Scientist: The target is a DUF6690 domain-containing protein from Planctomycetota, possibly just one domain of it: MRRWPRVSTGMPHPQLQGYRVSLVSGTNLGDVAGSLTYFFNARQQVQRITLRGTTGDPGALASLLASRFHFVRRLTNDPGLVCYESVDSHNRTNGTLKIRTAHTIDASRPYTRFEVDLVIDRPEW

The starting minibinder is: MDFLIAIIKSGLSEEELKKKIKKEFGLEPVEIKKLSPKNPLVVFKTSKLTKKDIEKIFKKFSKEN

This is the structural model for those sequences.
Amino acid sequence: MRRWPRVSTGMPHPQLQGYRVSLVSGTNLGDVAGSLTYFFNARQQVQRITLRGTTGDPGALASLLASRFHFVRRLTNDPGLVCYESVDSHNRTNGTLKIRTAHTIDASRPYTRFEVDLVIDRPEW
Amino acid sequence: MDFLIAIIKSGLSEEELKKKIKKEFGLEPVEIKKLSPKNPLVVFKTSKLTKKDIEKIFKKFSKEN
Repeated sequence: MRRWPRVSTGMPHPQLQGYRVSLVSGTNLGDVAGSLTYFFNARQQVQRITLRGTTGDPGALASLLASRFHFVRRLTNDPGLVCYESVDSHNRTNGTLKIRTAHTIDASRPYTRFEVDLVIDRPEW
Repeated sequence: MDFLIAIIKSGLSEEELKKKIKKEFGLEPVEIKKLSPKNPLVVFKTSKLTKKDIEKIFKKFSKEN
């Protein structure tokens, strides 16, 4: 999994201010655990949203995000990875959604765990 | 039209949650989808949300009460 950039006040990437929310999973398959981060432009408007996390069942999340952000599935060389991409009216990529079957930390578990990486970006026009 | 998402903690029904968010923050969610019973995903238009708005939402919904 590629490392996603992070931005915070006073850090090496000063272009955007960030606000990071920690998500804590309960015991439900649809819960998402990880980080949901909002990045703001100079006008204090959200310019980028990232979600890096895990879930036991990404179905509802993926369905809503795909419909709302018009994600189109992209082919990958990795059979454990489902990748979606969205483009703006100028054919520029403005979002990616990647869902991977995570390596289980316990081989005795019957359930599959998924890693989710979302980037929604609104580049300046 | 741009959208912002939030994943929050709430056991309220979709209708009750919409009413609470409107009452507390003056915001109208365009969609709510429960990822699990207490973990709804809420969709907003981003042109109406500031950093302060987002901070207030997560302060309210980061605890059970």

Colleague: All structures and outcomes here are computed predictions, untested by experiment.

Scientist: The first mutant changes the binder's L to Y at positions 41 and 49. L41 rests on target L64, and L49 grazes target Q44. True or false: predicted binding weakens.

Colleague: True, and greatly. The model cannot place this binder reliably. Tyrosine may be too bulky beside L64, but either change could be responsible.

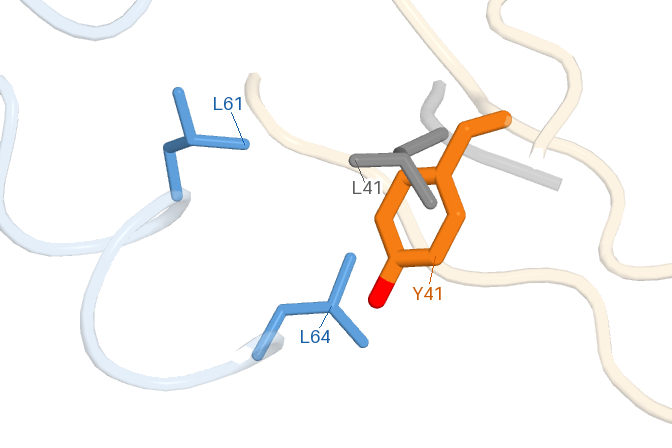
L to Y at position 41 near target L61 and L64, with the old side chain gray, the new one orange and target residues blue. Only one of the repeated predictions is pictured each time, with dashes for its possible hydrogen bonds; the text follows the consensus of the predictions, so the two can differ.

Scientist: Is binding impaired by V to S at binder position 30, where valine only brushes target R68?

Colleague: Yes, it is predicted to be impaired. Serine still brushes R68, but the binder shifts and its K33 leaves target A60. Valine favors strands, so it may help hold this one in shape.

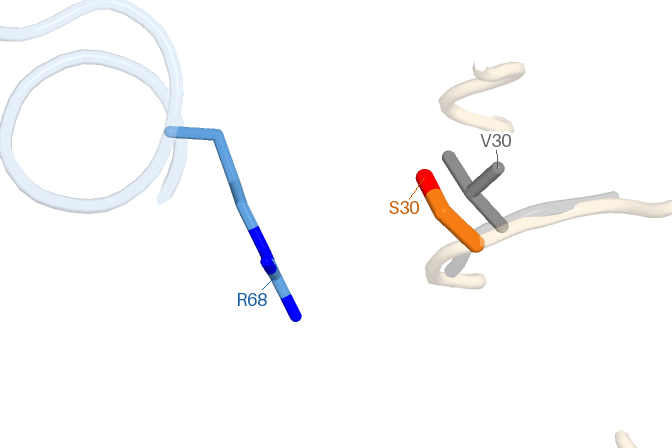
V to S at position 30, with target R68.

Scientist: Binder F3 lies against target F69 and hydrogen-bonds through the backbone to R122, while binder F58 covers target V21 and Y38. Would F to I at position 3 with F to E at 58 strengthen the grip?

Colleague: No, the predicted grip is far weaker. I3 keeps F69 but loses the R122 bond, E58 touches target Y19 instead, and binder I5 loses its backbone bond to Y38. A charge probably suits that largely nonpolar patch poorly, though neither change is isolated.

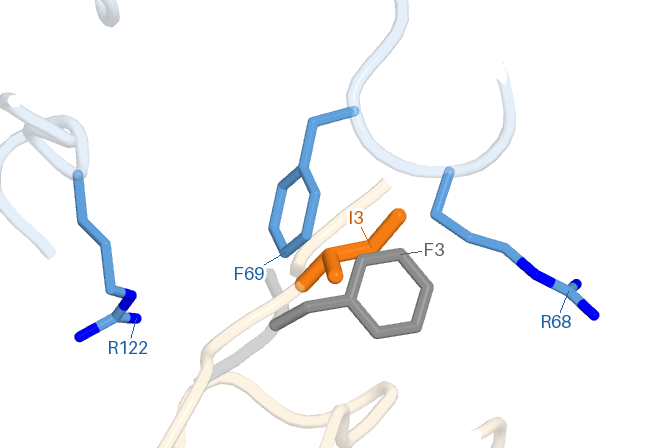
F to I at position 3, with target R68, F69 and R122.

Scientist: Say what E to L at binder position 31 with F to L at 58 does to the interaction. E31 touches target L64 and forms a salt bridge with R68, and F58 covers V21 and Y38.

Colleague: It loosens the modelled interaction sharply, leaving no trustworthy placement. Leucine can supply neither a salt bridge nor an aromatic face, and either loss could matter.

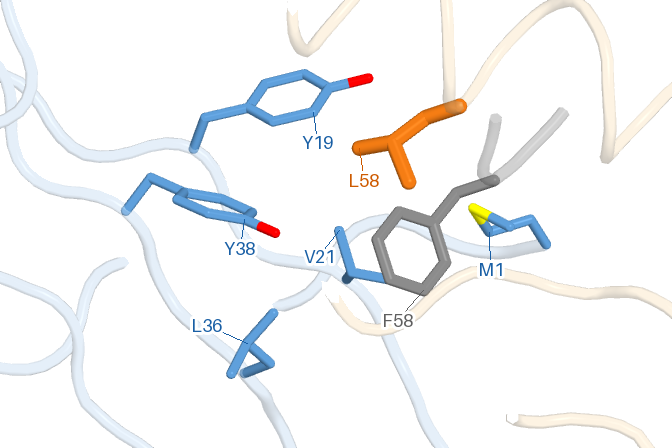
F to L at position 58, with target M1, Y19, V21, L36 and Y38.

Scientist: Binder L35 sits against target A60 and L61. Tell me whether L to E at position 35 improves affinity.

Colleague: No, predicted affinity drops steeply. E35 reaches A60 but not L61, and binder K33 loses A60, although binder K51 gains a backbone bond to target Q44. Glutamate likely pays to shed water against this nonpolar stretch of helix.

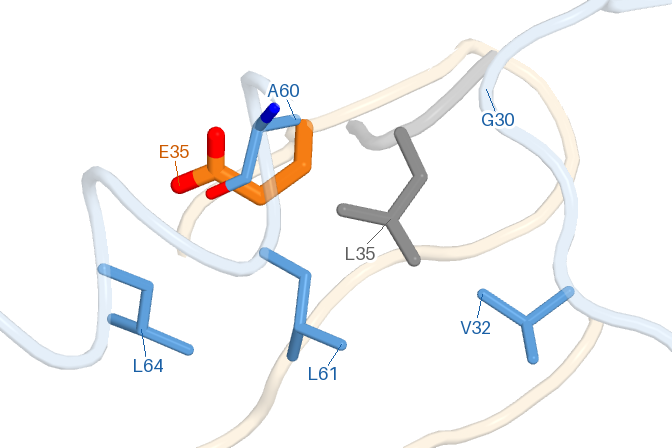
L to E at position 35, with target G30, V32, A60, L61 and L64.

Scientist: Binder S36 nestles against target N28 and G30 and hydrogen-bonds to D31. True or false: S to D at position 36 weakens binding.

Colleague: True, by a wide predicted margin. D36 puts a negative charge beside D31, and repulsion probably drives the binder's shift. New backbone bonds form to target Q44 and V46, but binder K33 leaves target A60 and L64, and binder L35 leaves L61.

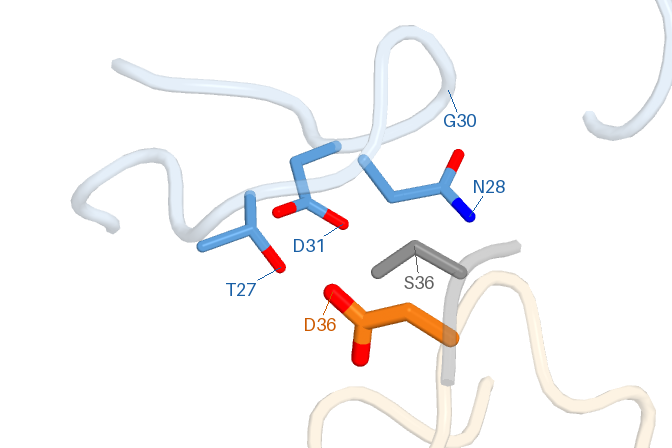
S to D at position 36, with target T27, N28, G30 and D31.

Scientist: Is binding impaired by A to L at binder position 6? The alanine makes only glancing contact with target L36 and Y38.

Colleague: Not at all; predicted binding is enhanced, and this becomes the best design so far. L6 also only skims those residues, but neighboring binder I7 now meets L36. The benefit may be indirect, with leucine settling the strand.

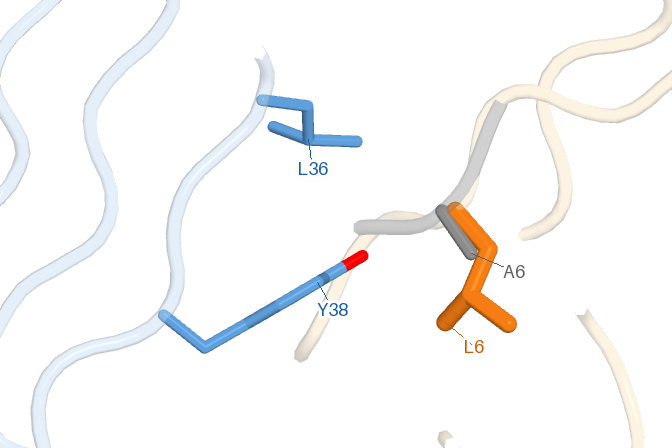
A to L at position 6, with target L36 and Y38.

Scientist: With L6 carried forward, would L to D at position 4 and I to F at 54 strengthen the grip? Binder L4 touches target V46 and I49, and binder I54 touches target Y19, Y38 and F40.

Colleague: No, the computed grip weakens greatly. D4 forms a salt bridge with target R122 but loses I49, F54 trades Y19 for V46, and binder I5 leaves target F69. The charge or the larger ring may disrupt the nonpolar fit.

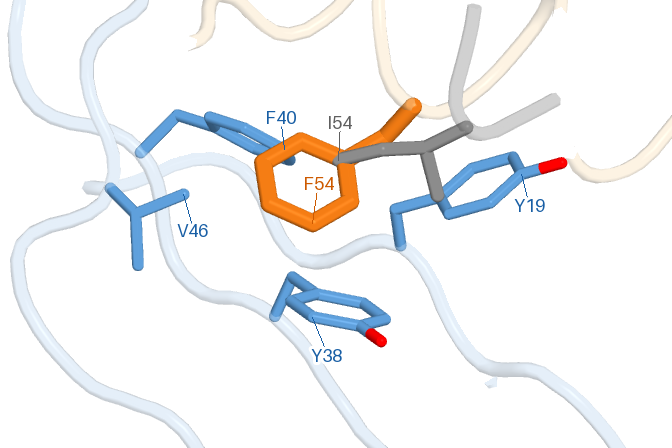
I to F at position 54, with target Y19, Y38, F40 and V46.

Scientist: Say what P to L at binder position 37 does. The proline leans on target N28.

Colleague: It loosens the predicted interaction considerably. The binder repositions, L37 meets target G26, and binder K33 and L35 both leave target A60. Proline's rigidity probably shapes this loop to fit.

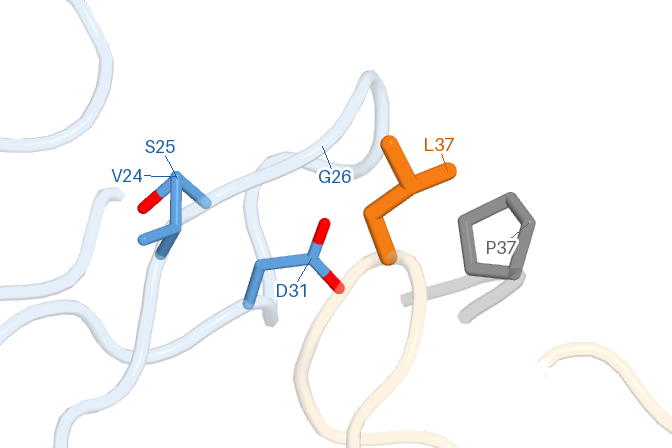
P to L at position 37, with the old binder overlaid on the new pose and target V24, S25, G26 and D31.

Scientist: Does L to E at position 35 with K to R at 48 improve affinity? Binder L35 contacts target A60 and L61, while binder K48 has no lasting partner.

Colleague: No, expected affinity falls sharply, and no reliable complex emerges. E35 is the likelier cause, since it is harmful alone.

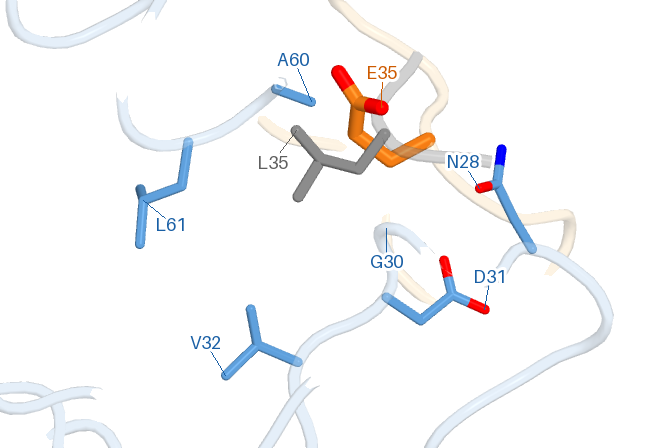
L to E at position 35, with target N28, G30, D31, V32, A60 and L61.

Scientist: Binder N39 hydrogen-bonds to the backbone of target V32, and binder F58 covers target V21 and Y38. True or false: N to Q at position 39 with F to H at 58 weakens binding.

Colleague: False; it is predicted to bind better and becomes the best design so far. The longer Q39 keeps the bond and also rests against V32. H58 keeps both contacts, adds target Y19 and hydrogen-bonds to Y38. Binder I5 and I7 gain target L65 and L51, respectively. A ring with polar atoms plausibly suits these tyrosines, but the credit cannot be divided between the changes.

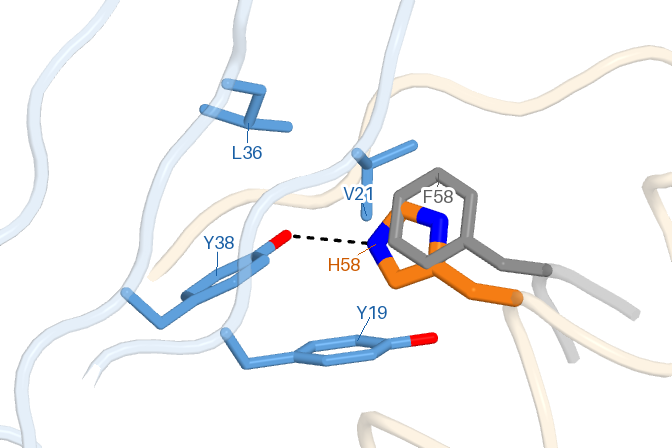
F to H at position 58, with target Y19, V21, L36 and Y38.

Scientist: Now carrying L6, Q39 and H58, is binding impaired by S to E at binder position 62, which has no persistent target contact?

Colleague: No, predicted binding is preserved. E62 finds no steady partner either, so its charge probably stays in water. The best design so far stands.

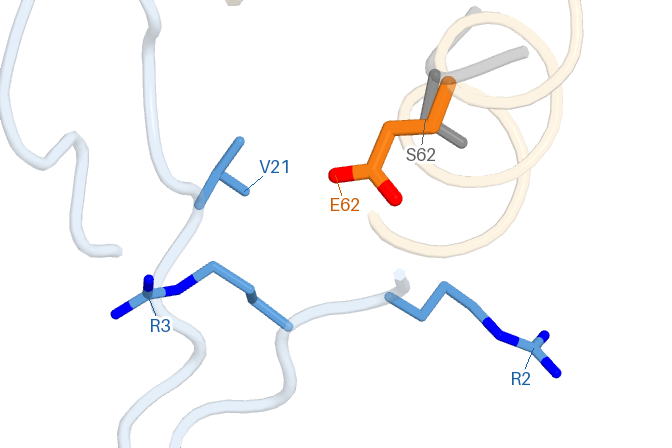
S to E at position 62, with target R2, R3 and V21.

Scientist: Binder E55 rests against target Y19. Would E to I at position 55 strengthen the grip?

Colleague: No, modelled binding stays roughly where it is, and E55 remains. Isoleucine also rests on Y19, suggesting that this contact needs no charge.

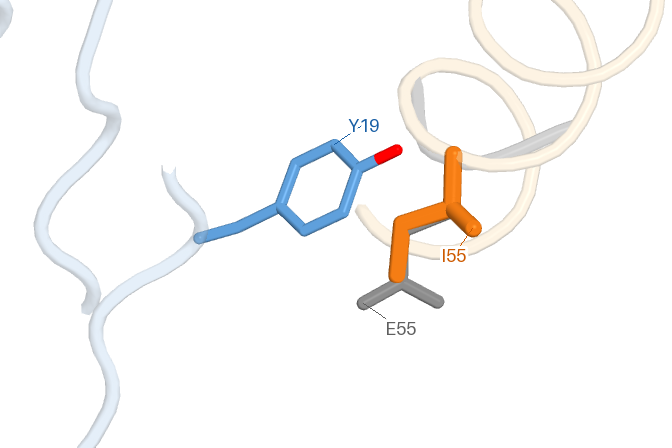
E to I at position 55, with target Y19.

Scientist: Say what I to M at binder position 54 does, where isoleucine meets target Y19, Y38 and F40.

Colleague: It loosens the predicted interaction. M54 keeps Y38 and F40 but misses Y19, as F54 does, and binder I7 loses target L51. Isoleucine's compact, branched shape seems to fit this aromatic cluster better.

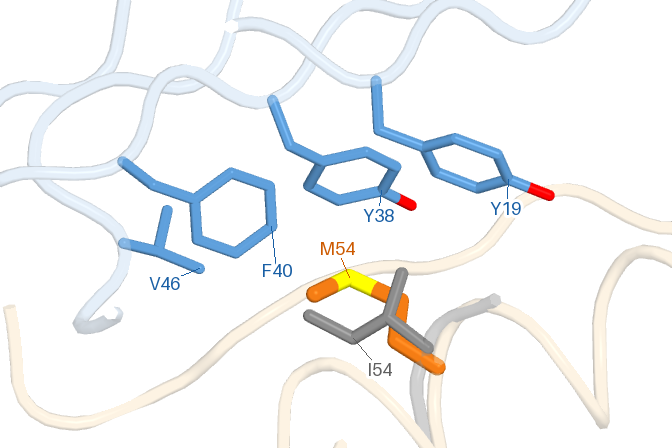
I to M at position 54, with target Y19, Y38, F40 and V46.

Scientist: Binder F3 now lies against target R68 and F69. Tell me whether F to Y at position 3 improves affinity.

Colleague: No, predicted affinity is steady, so F3 stays. Tyrosine keeps both contacts, presumably through its ring, with little effect from the hydroxyl.

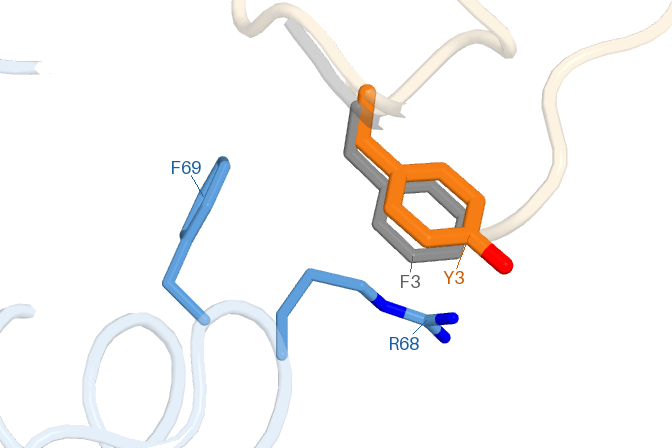
F to Y at position 3, with target R68 and F69.

Scientist: Binder I5 touches target L65 and F69 and bonds through its backbone to Y38. True or false: I to L at position 5 weakens binding.

Colleague: False; it is expected to bind about as well, and I5 stays. Leucine loses L65 but keeps F69 and the backbone bond, while binder V43 gains F69, perhaps compensating.

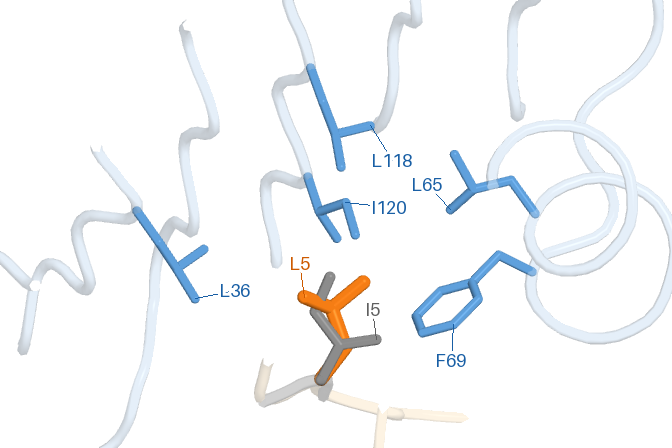
I to L at position 5, with target L36, L65, F69, L118 and I120.

Scientist: Is binding impaired by L to E at position 35 with P to G at 37? Binder L35 contacts target A60 and L61, and binder P37 contacts target N28.

Colleague: Yes, predicted binding is impaired. E35 again misses L61, G37 only grazes target N28 and D31, and binder S36 loses N28. The glutamate is a likely cause, and glycine may also slacken the loop.

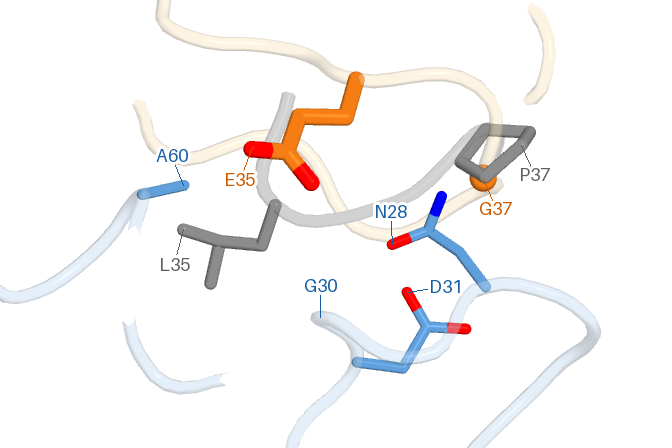
L to E at position 35 and P to G at 37, with the old binder overlaid on the new pose and target N28, G30, D31 and A60.

Scientist: Would L to V at position 4 with S to E at 62 strengthen the grip? Binder L4 now only skims target V46 and I49, and binder S62 has no steady partner.

Colleague: No, computed binding is about level, so neither change is kept. V4 sits against target Y38, V46 and I49, while E62 stays unpartnered. The contacts don't explain why that closer fit brings no gain.

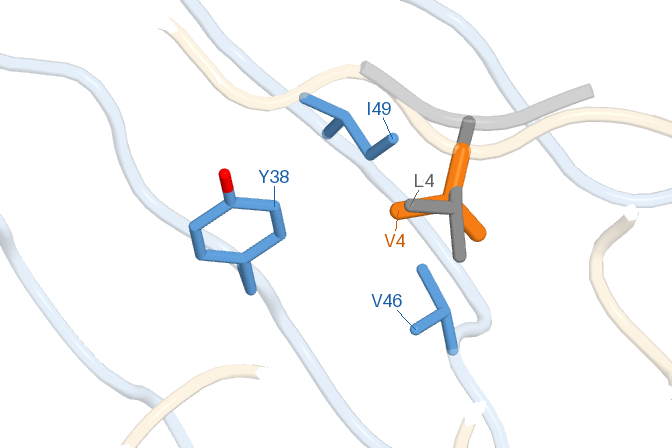
L to V at position 4, with target Y38, V46 and I49.

Scientist: Say what L to I at position 41 with S to E at 62 does. Binder L41 rests on target L64, and binder S62 lacks a regular contact.

Colleague: Nothing notable; the predicted interaction holds, and neither change is kept. I41 still meets L64, and binder K33 gains a hydrogen bond to target S63. A similarly sized nonpolar side chain apparently serves as well.

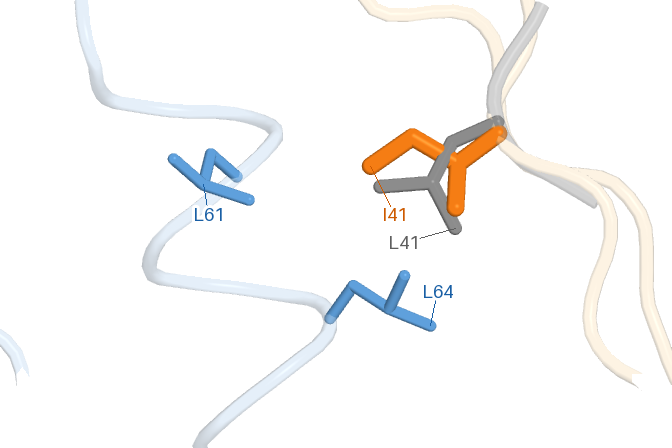
L to I at position 41, with target L61 and L64.

Scientist: Which design is best overall?

Colleague: The one with A to L at position 6, N to Q at 39 and F to H at 58, predicted to bind far better than the start: MDFLILIIKSGLSEEELKKKIKKEFGLEPVEIKKLSPKQPLVVFKTSKLTKKDIEKIHKKFSKEN

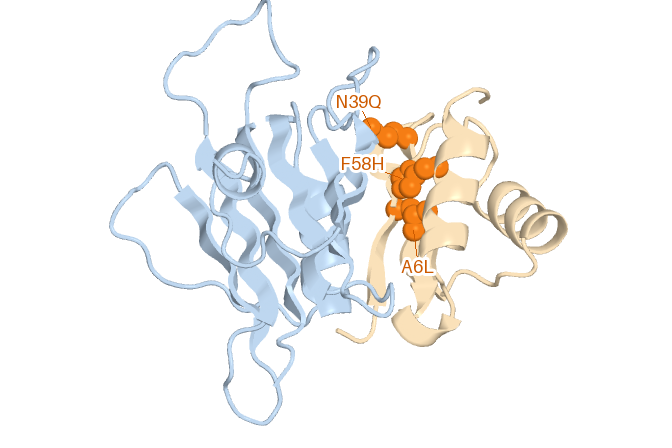
The final complex, with the target pale blue, the binder pale orange and side chains that differ from the start as orange spheres.

Scientist: What does this target want from a binder?

Colleague: The predictions favor a nonpolar first strand, with an aromatic ring at binder position 3 against target R68 and F69, isoleucine or leucine at 5 with its backbone bonded to Y38, leucine at 6, and I7 reaching target L23, L36 and L51.

Along the target's helix, they favor leucine at binder position 35 for A60 and L61, leucine or isoleucine at 41 for L64, and keeping E31 paired with R68. By the target's loop, they favor a small hydrogen-bonding serine at 36 and a rigid proline at 37. The target's aromatic cluster suits isoleucine at 54, and histidine at 58 is favored together with glutamine at 39, which meets target V32.

Binder positions 55 and 62 tolerate the changes tried. The predictions argue against negative charge at 35 or 36, serine at 30, and replacing P37 or I54.